Client: The target is a bacterial protein, the FecR C-terminal domain-containing protein, and the binder is a nanobody.
Target sequence: MEYISWKDGYMQLNKATLTDVLKKIGRYYNIEFNYDAALNLQDQTCSGKLFLSDNLNDVLESFSKMTFLEYITMNDGVIYIDRPGKL
Starting binder sequence: QVQLQESGGGLEQAGDSLRLSCAASGLTISTYGMGWFRQAPGKEREFVAYIDPSGDFDYYTNSVKGRFTISRDNAKNTVYLQMNSLKPEDTAVYYCARKEYYYDSGSSRSKVYWGQGTQVTVSS

A model of the two together, with the target as the first chain:
Amino acid sequence: MEYISWKDGYMQLNKATLTDVLKKIGRYYNIEFNYDAALNLQDQTCSGKLFLSDNLNDVLESFSKMTFLEYITMNDGVIYIDRPGKL
Amino acid sequence: QVQLQESGGGLEQAGDSLRLSCAASGLTISTYGMGWFRQAPGKEREFVAYIDPSGDFDYYTNSVKGRFTISRDNAKNTVYLQMNSLKPEDTAVYYCARKEYYYDSGSSRSKVYWGQGTQVTVSS
């Protein structure tokens, strides 16, 4: 059971796939993520709170701390995600 | 540089439980994300579980969900992996991992530091 609670400033996660988490962040901030299907993010699930704010960079920093992933925002505004050392 | 020492590995039968420990020295882990990976013979090292610095956020690969629990005790500078309902396919060398990251506006880079590994063998 997954939901977003923007009034409370966070998204409560209950065994949500990392792909679903990225989709919700992307919809909330109107941004696009790019990553290789070989990362198997659909096979990884997470639980906890992801705090959402007006500052996307704070959310991405928090997400980076919560995972073994790294990201780069490219000039086209797309955020590329891969394992450490791959970008 | 940072030393991560895994312990608790061994030979178990299917259905048994085992608890792995990862004691850190050379730094305090309370500000770092920590994780467990495993590598079976002939396979690549695969992600098992991750816990964030505060212990409030964790995630797992699907094959261990509901059976394994990652936890941390920052006062003891130690991370644990409780492995319940062991299966032969859990047989692997288990590695503790510490994530160090560098955040720049719009980007995050990271480096992973590995322990030496501890062998877990599960027989049917």

Consultant: Everything said here about binding, good or bad, comes from a model's structure predictions; none of it has been measured at the bench.

Client: The first variant carries Y59T in CDR2 and S107G in CDR3. What happens?

Consultant: It ranks far higher than the start, so both edits are carried forward. The contacts don't explain why. Y59 packs on the target's L18, Q44, C46 and T67 and hydrogen-bonds to the backbone of F68; T59 keeps only C46. S107 packs on target I72, while G107 makes only slight contact there. The pair can't be separated.

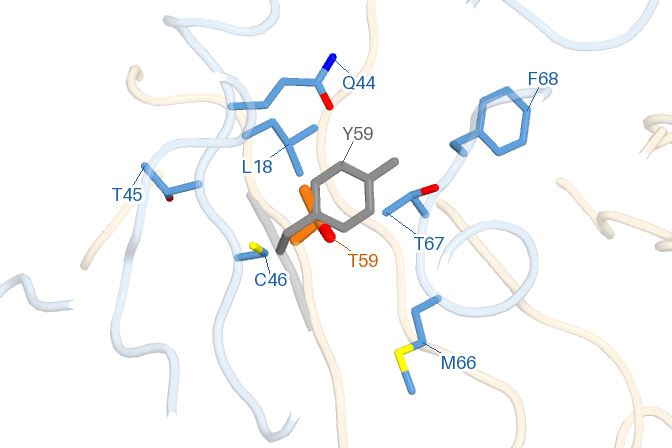
Close-up of Y59T, old side chain gray and new one orange, with target residues including L18, Q44, C46 and F68 in blue. The close-ups each come from a single predicted structure, whose polar contacts are dashed; some don't hold up in repeat predictions, and the text doesn't count them.

Client: Next, F57W and T59Y, both in CDR2. Does more aromatic surface help?

Consultant: This variant is predicted to impair binding severely, so the working design keeps F57 and T59. Yet the contacts look rich. W57 holds most of F57's packing, losing target S47 but gaining a hydrogen bond to the backbone of M66, and Y59 recovers its old contacts with L18, Q44, C46 and T67. Contact alone evidently doesn't settle the ranking.

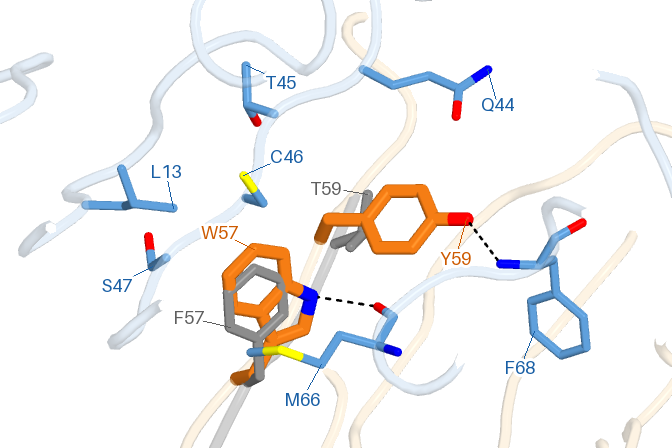
Close-up of F57W and T59Y, with target residues including L13, Q44, C46 and M66.

Client: What about D58Y in CDR2 with K99Y in CDR3?

Consultant: Far inferior by the score; neither edit is kept. D58 pairs backbone to backbone with the target's S47, and Y58 loses that pairing. K99 reaches the backbone of S64 and T67 and packs on T67 and F68; Y99 keeps only F68. The lost hydrogen bonds probably contribute, though the share due to each edit is unknown.

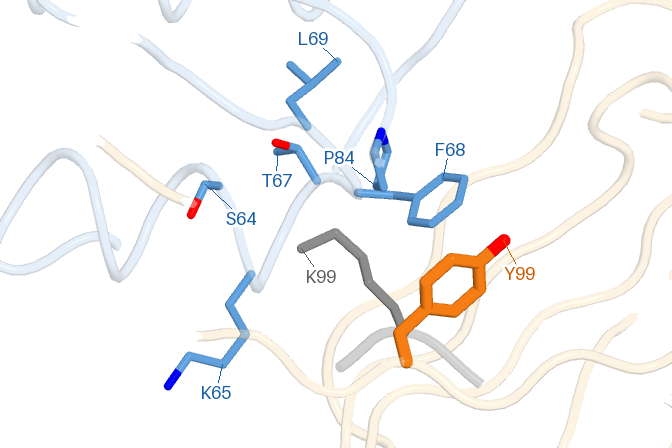
Close-up of K99Y, with target residues including S64, T67 and F68.

Client: And D58E with Y101F, the second in CDR3?

Consultant: The variant ranks lower, and the working design stands. E58 preserves the backbone pairing with S47. Y101 packs on the target's E61, S64 and K65, and F101 gives up S64. Phenylalanine lacks tyrosine's polar hydroxyl, which may matter beside these polar residues, but the contact changes are small and leave much unexplained.

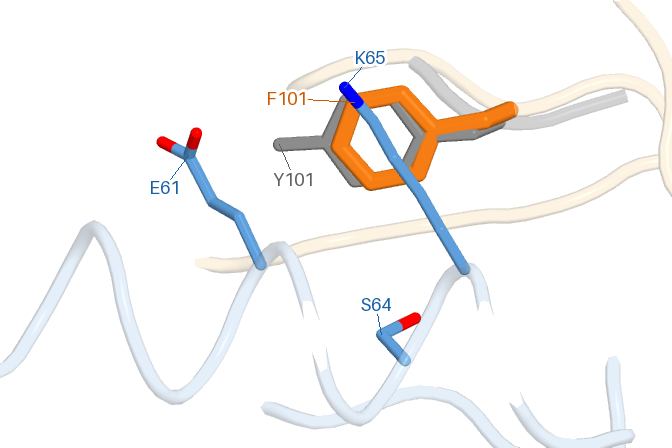
Close-up of Y101F, with target residues E61, S64 and K65.

Client: Now F57V in CDR2 and R109S in CDR3.

Consultant: This one is expected to reduce affinity, so it is set aside. F57 spreads over the target's L13, C46, S47, G48, K49 and M66; the smaller V57 touches only G48 and M66. R109 forms a salt bridge with target E70, which the uncharged S109 cannot. Either loss could be responsible.

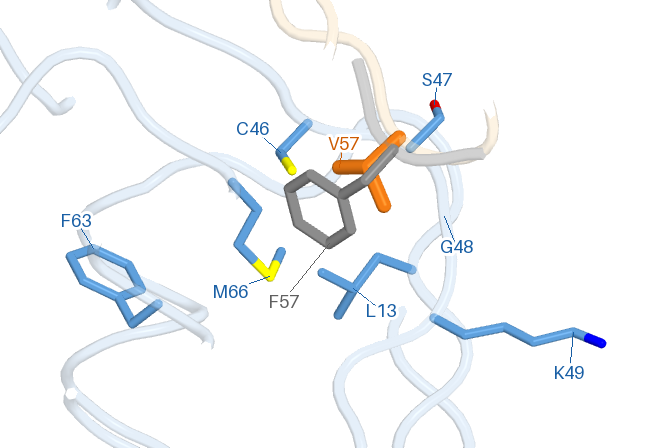
Close-up of F57V, with target residues including L13, C46, G48 and M66.

Client: Then Y50K in CDR2 with A97V in CDR3?

Consultant: Predicted binding falls sharply, and the model finds no reliable placement for the variant. In the working design, which stays, Y50 packs on the target's M66, T67 and F68 and hydrogen-bonds to the backbone of K65. A charged lysine is probably a poor replacement beside M66 and F68. A97 has no steady contact to lose, but V97 can't be cleared of blame.

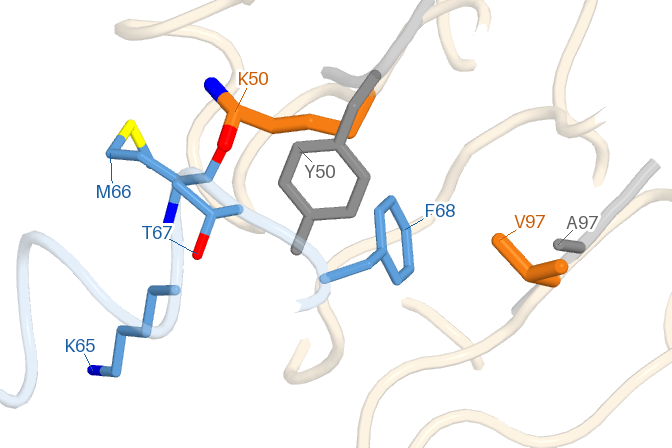
Close-up of Y50K and A97V, with target residues K65, M66, T67 and F68.

Client: F57P and R109Q come next.

Consultant: Far inferior by the score, and not adopted. P57 retains only G48 and M66 of the target surface F57 covers, and Q109, having no charge, loses the salt bridge with E70. V57 with S109 shows much the same losses but a milder drop, so contacts don't account for the difference in size.

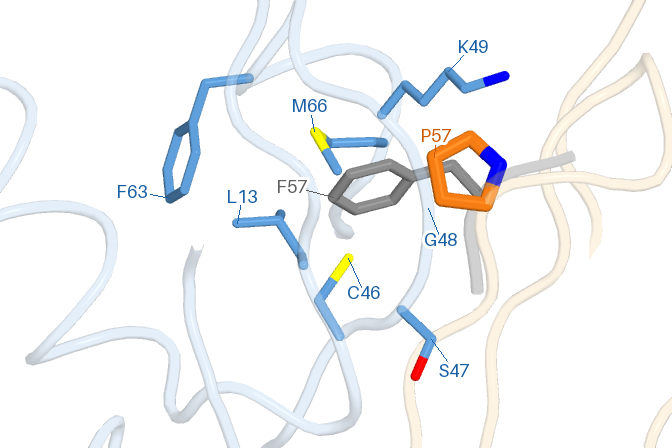
Close-up of F57P, with target residues including L13, C46, G48 and M66.

Client: What do K99A and R109E do, both in CDR3?

Consultant: They are predicted to impair binding severely, with no dependable pose, so K99 and R109 remain. A99 has no side chain able to hydrogen-bond to the backbone of target S64 and T67. E109 would set a negative charge near the target's E70, where R109 offers a positive one. Repulsion is a plausible reason, but the edits are not tested apart.

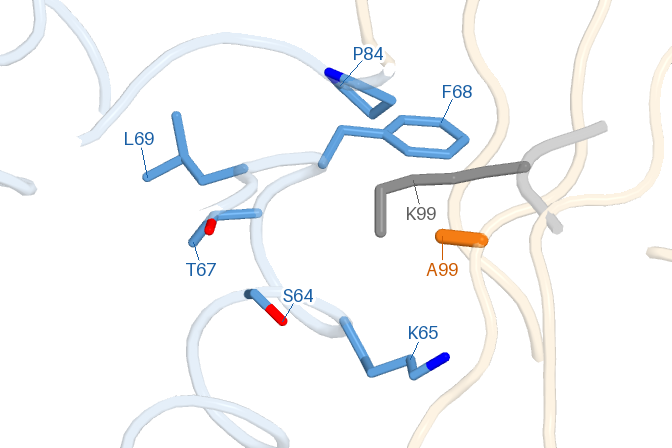
Close-up of K99A, with target residues including S64, T67 and F68.

Client: T59Y returns, this time with K99R. Arginine keeps the positive charge; is that enough?

Consultant: Apparently not in this pairing: the variant ranks far lower and the model can't place it with confidence. The working design retains T59, which packs on target C46, and K99, with its bonds to the backbone of S64 and T67. With no trusted pose, the contacts can't say which edit does the harm.

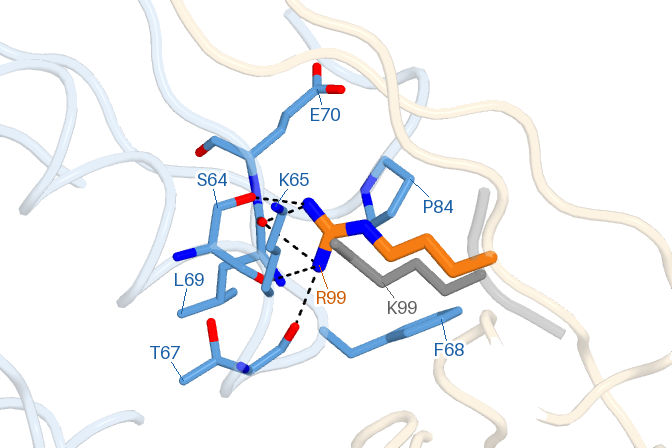
Close-up of K99R, with target residues including S64, T67, F68 and E70.

Client: And Y50T with F57I, both in CDR2?

Consultant: It ranks lower, so both aromatics stay. T50 hydrogen-bonds to the backbone of the target's M66 and still packs on F68, but loses M66 and T67 as packing partners. I57 keeps G48, K49 and M66 while giving up L13, C46 and S47. The smaller side chains cover less of the target, a likely cost.

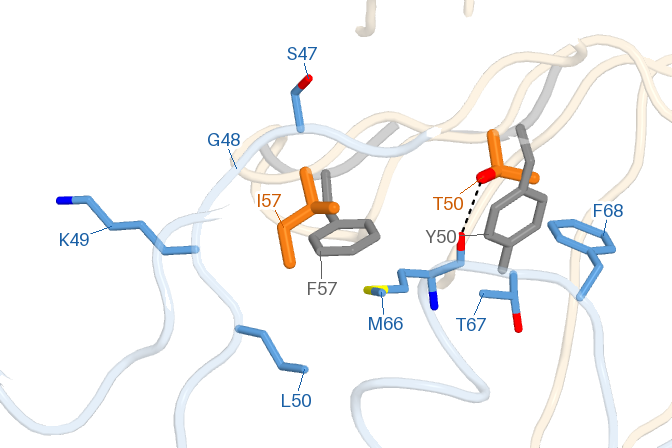
Close-up of F57I and Y50T, with target residues including G48, K49, M66 and F68.

Client: Two histidines in CDR3, K99H and Y101H?

Consultant: Expected to reduce affinity; the working design is unchanged. H99 keeps its hydrogen bond to the backbone of target T67 and its packing on F68, but loses the bond to S64. H101 packs on K65 alone, without E61 or S64. The thinner contacts are consistent with the drop, though R109's salt bridge with E70 disappears too.

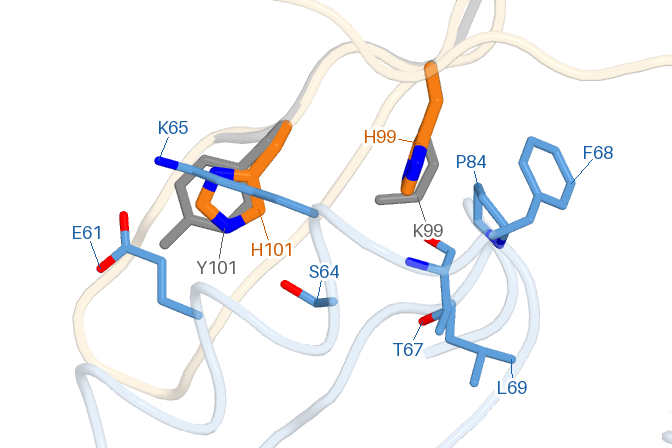
Close-up of K99H and Y101H, with target residues including E61, S64, K65 and T67.

Client: Y50F is a small change. How does it fare beside D52R, also in CDR2?

Consultant: The variant is far inferior by the score and has no trustworthy pose, so neither edit goes forward. F50 lacks the hydroxyl and so can't make Y50's side-chain hydrogen bond to the backbone of target K65. D52, which packs on target M66, becomes a larger residue of opposite charge. Either change might be to blame.

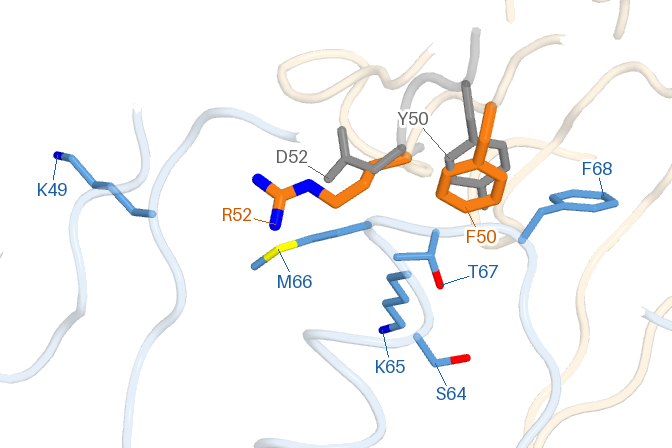
Close-up of Y50F and D52R, with target residues including K65, M66, T67 and F68.

Client: K99N with Y101I, back in CDR3?

Consultant: Predicted binding is essentially unchanged, and the working design keeps K99 and Y101. N99 drops the hydrogen bonds to S64 and T67 but still packs on target F68; I101 touches only S64. R109 loses its salt bridge with E70, while S108 gains hydrogen bonds to S64 and the backbone of Y71. Those gains may offset the losses.

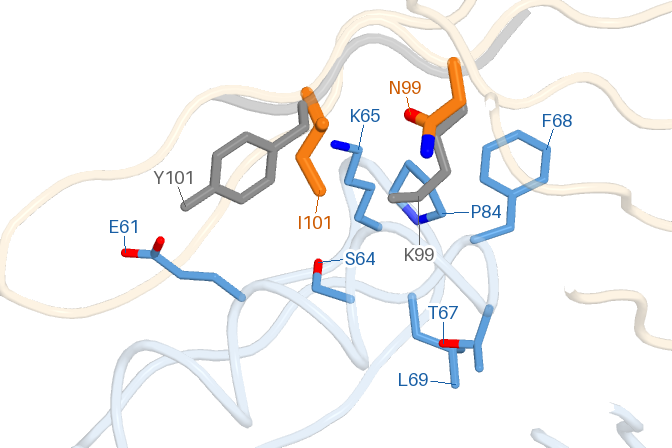
Close-up of K99N and Y101I, with target residues including E61, S64, T67 and F68.

Client: D58Q in CDR2 and V112L in CDR3 look conservative. Are they?

Consultant: Not by the score: the variant ranks far lower and is dropped. Q58 still pairs backbone to backbone with the target's S47, and L112 packs on F68 and P84 just as V112 does. Nothing in these contacts explains so large a fall.

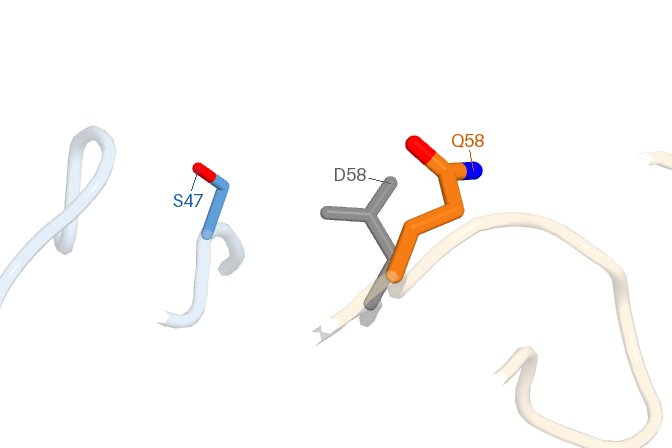
Close-up of D58Q, with target residue S47.

Client: T59I in CDR2 with Y101V in CDR3?

Consultant: This variant is predicted to improve binding, and I59 and V101 join the working design. T59 packs only on the target's C46; I59 adds L18, Q44 and T67. That greasier contact is a reasonable explanation, but not an isolated one. V101 only grazes S64 and K65, and R109's salt bridge with E70 is lost.

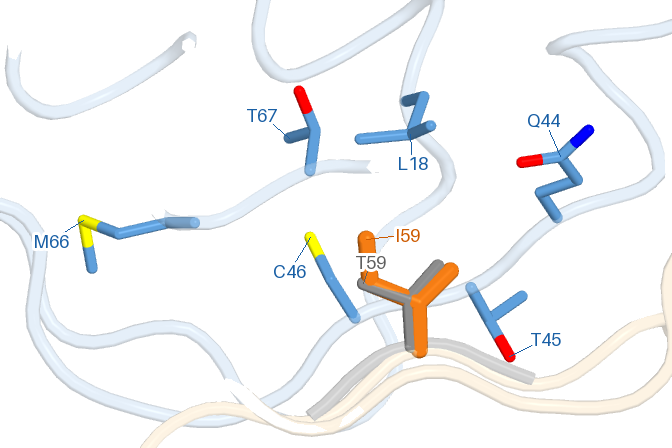
Close-up of T59I, with target residues including L18, Q44, C46 and T67.

Client: With those in place, F57E and S108I?

Consultant: Predicted binding drops steeply and no pose is reliable, so F57 and S108 stay. E57 would put a charge where F57 packs on target residues such as L13 and M66, probably a poor match. S108 hydrogen-bonds to the target's S64 and pairs with the backbone of Y71; I108's side chain can't hydrogen-bond. Both edits are suspects.

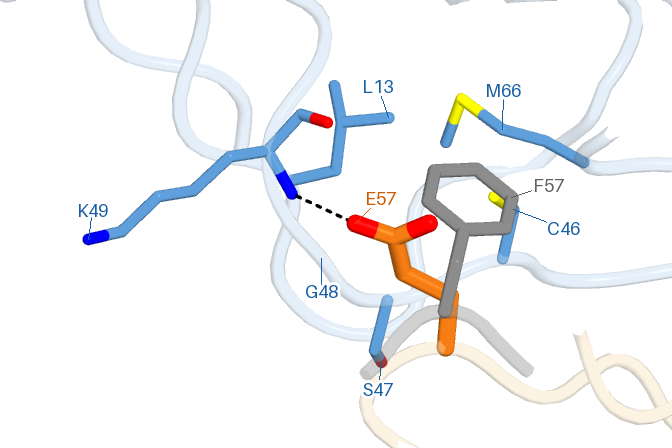
Close-up of F57E, with target residues including L13, C46, G48 and M66.

Client: G33S in CDR1 with Y50W in CDR2?

Consultant: It ranks higher, and both edits are carried forward. G33 has no steady target contact, whereas S33 hydrogen-bonds to the backbone of K65, a bond Y50 makes in the working design. W50 keeps the bond to the backbone of T67 and the packing on T67 and F68, losing M66. The new serine bond may help, but the two edits are not separated.

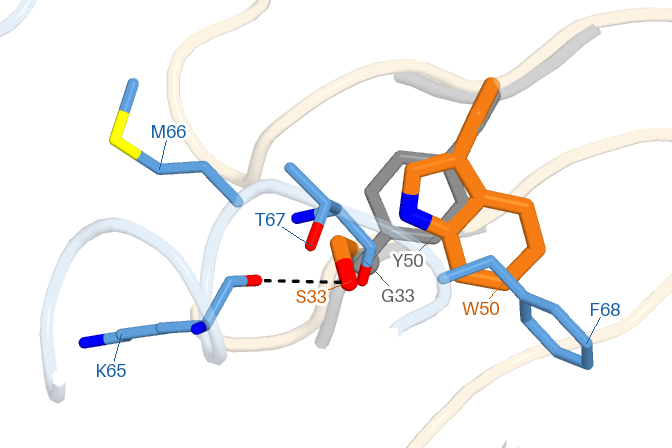
Close-up of Y50W and G33S, with target residues K65, M66, T67 and F68.

Client: And Y103L with G106N, both in CDR3?

Consultant: About level, so the working design keeps Y103 and G106. L103 still packs on the target's E61 but loses the hydrogen bond to its backbone. N106 preserves the backbone pairing with T73. That continuity fits the flat result.

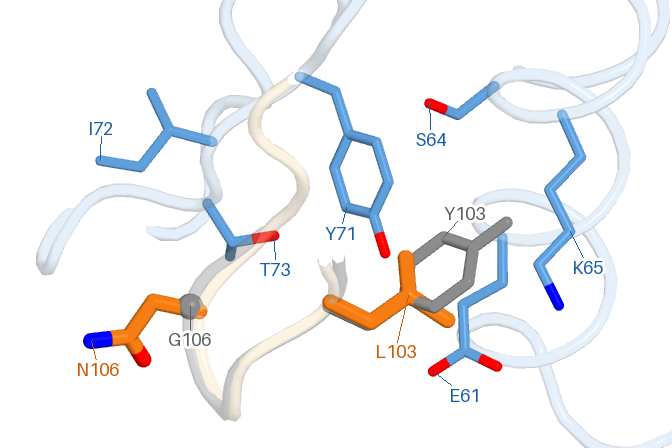
Close-up of Y103L and G106N, with target residues including E61, Y71 and T73.

Client: Which design finishes best?

Consultant: The one carrying G33S, Y50W, Y59I, Y101V and S107G, predicted to bind far better than the start.
Final binder sequence: QVQLQESGGGLEQAGDSLRLSCAASGLTISTYSMGWFRQAPGKEREFVAWIDPSGDFDIYTNSVKGRFTISRDNAKNTVYLQMNSLKPEDTAVYYCARKEVYYDSGGSRSKVYWGQGTQVTVSS

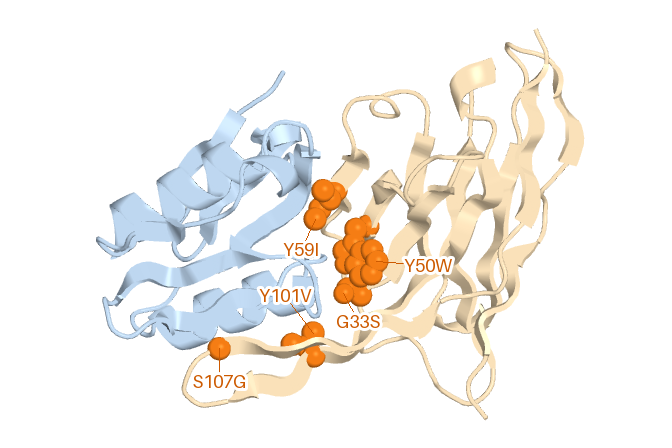
The whole final complex, target pale blue and binder pale orange, with side chains that differ from the start as orange spheres.

Client: So what does this target want from a binder?

Consultant: The predictions favor a broad aromatic at 57, resting on the target's L13, C46, G48 and M66. Phenylalanine outranks every variant with W, V, I, P or E there, though each had a partner edit. At 50, tryptophan over T67 and F68 looks best, alongside S33; variants with K, T or F rank lower. At 59, isoleucine is favored over threonine, and both variants restoring tyrosine fall far behind.

Keep D58: its backbone pairs with S47, yet E and Q rank lower even with that pairing intact. K99 is the safest choice for reaching the backbone of S64, T67 and L69; Y, A, R and H all appear in weaker variants, while N comes out level in one pairing. Small, greasy V101 is accepted, and 103 and 106 seem tolerant. S108 and the backbone at 106 line up with the strand at Y71 and T73.

Avoid a negative charge at 57 and, more tentatively, at 109 near E70. R109's salt bridge looks useful but not essential, since the best design lacks it. Because edits came in pairs, these are leanings, not rules, and counting contacts alone would have misjudged several variants.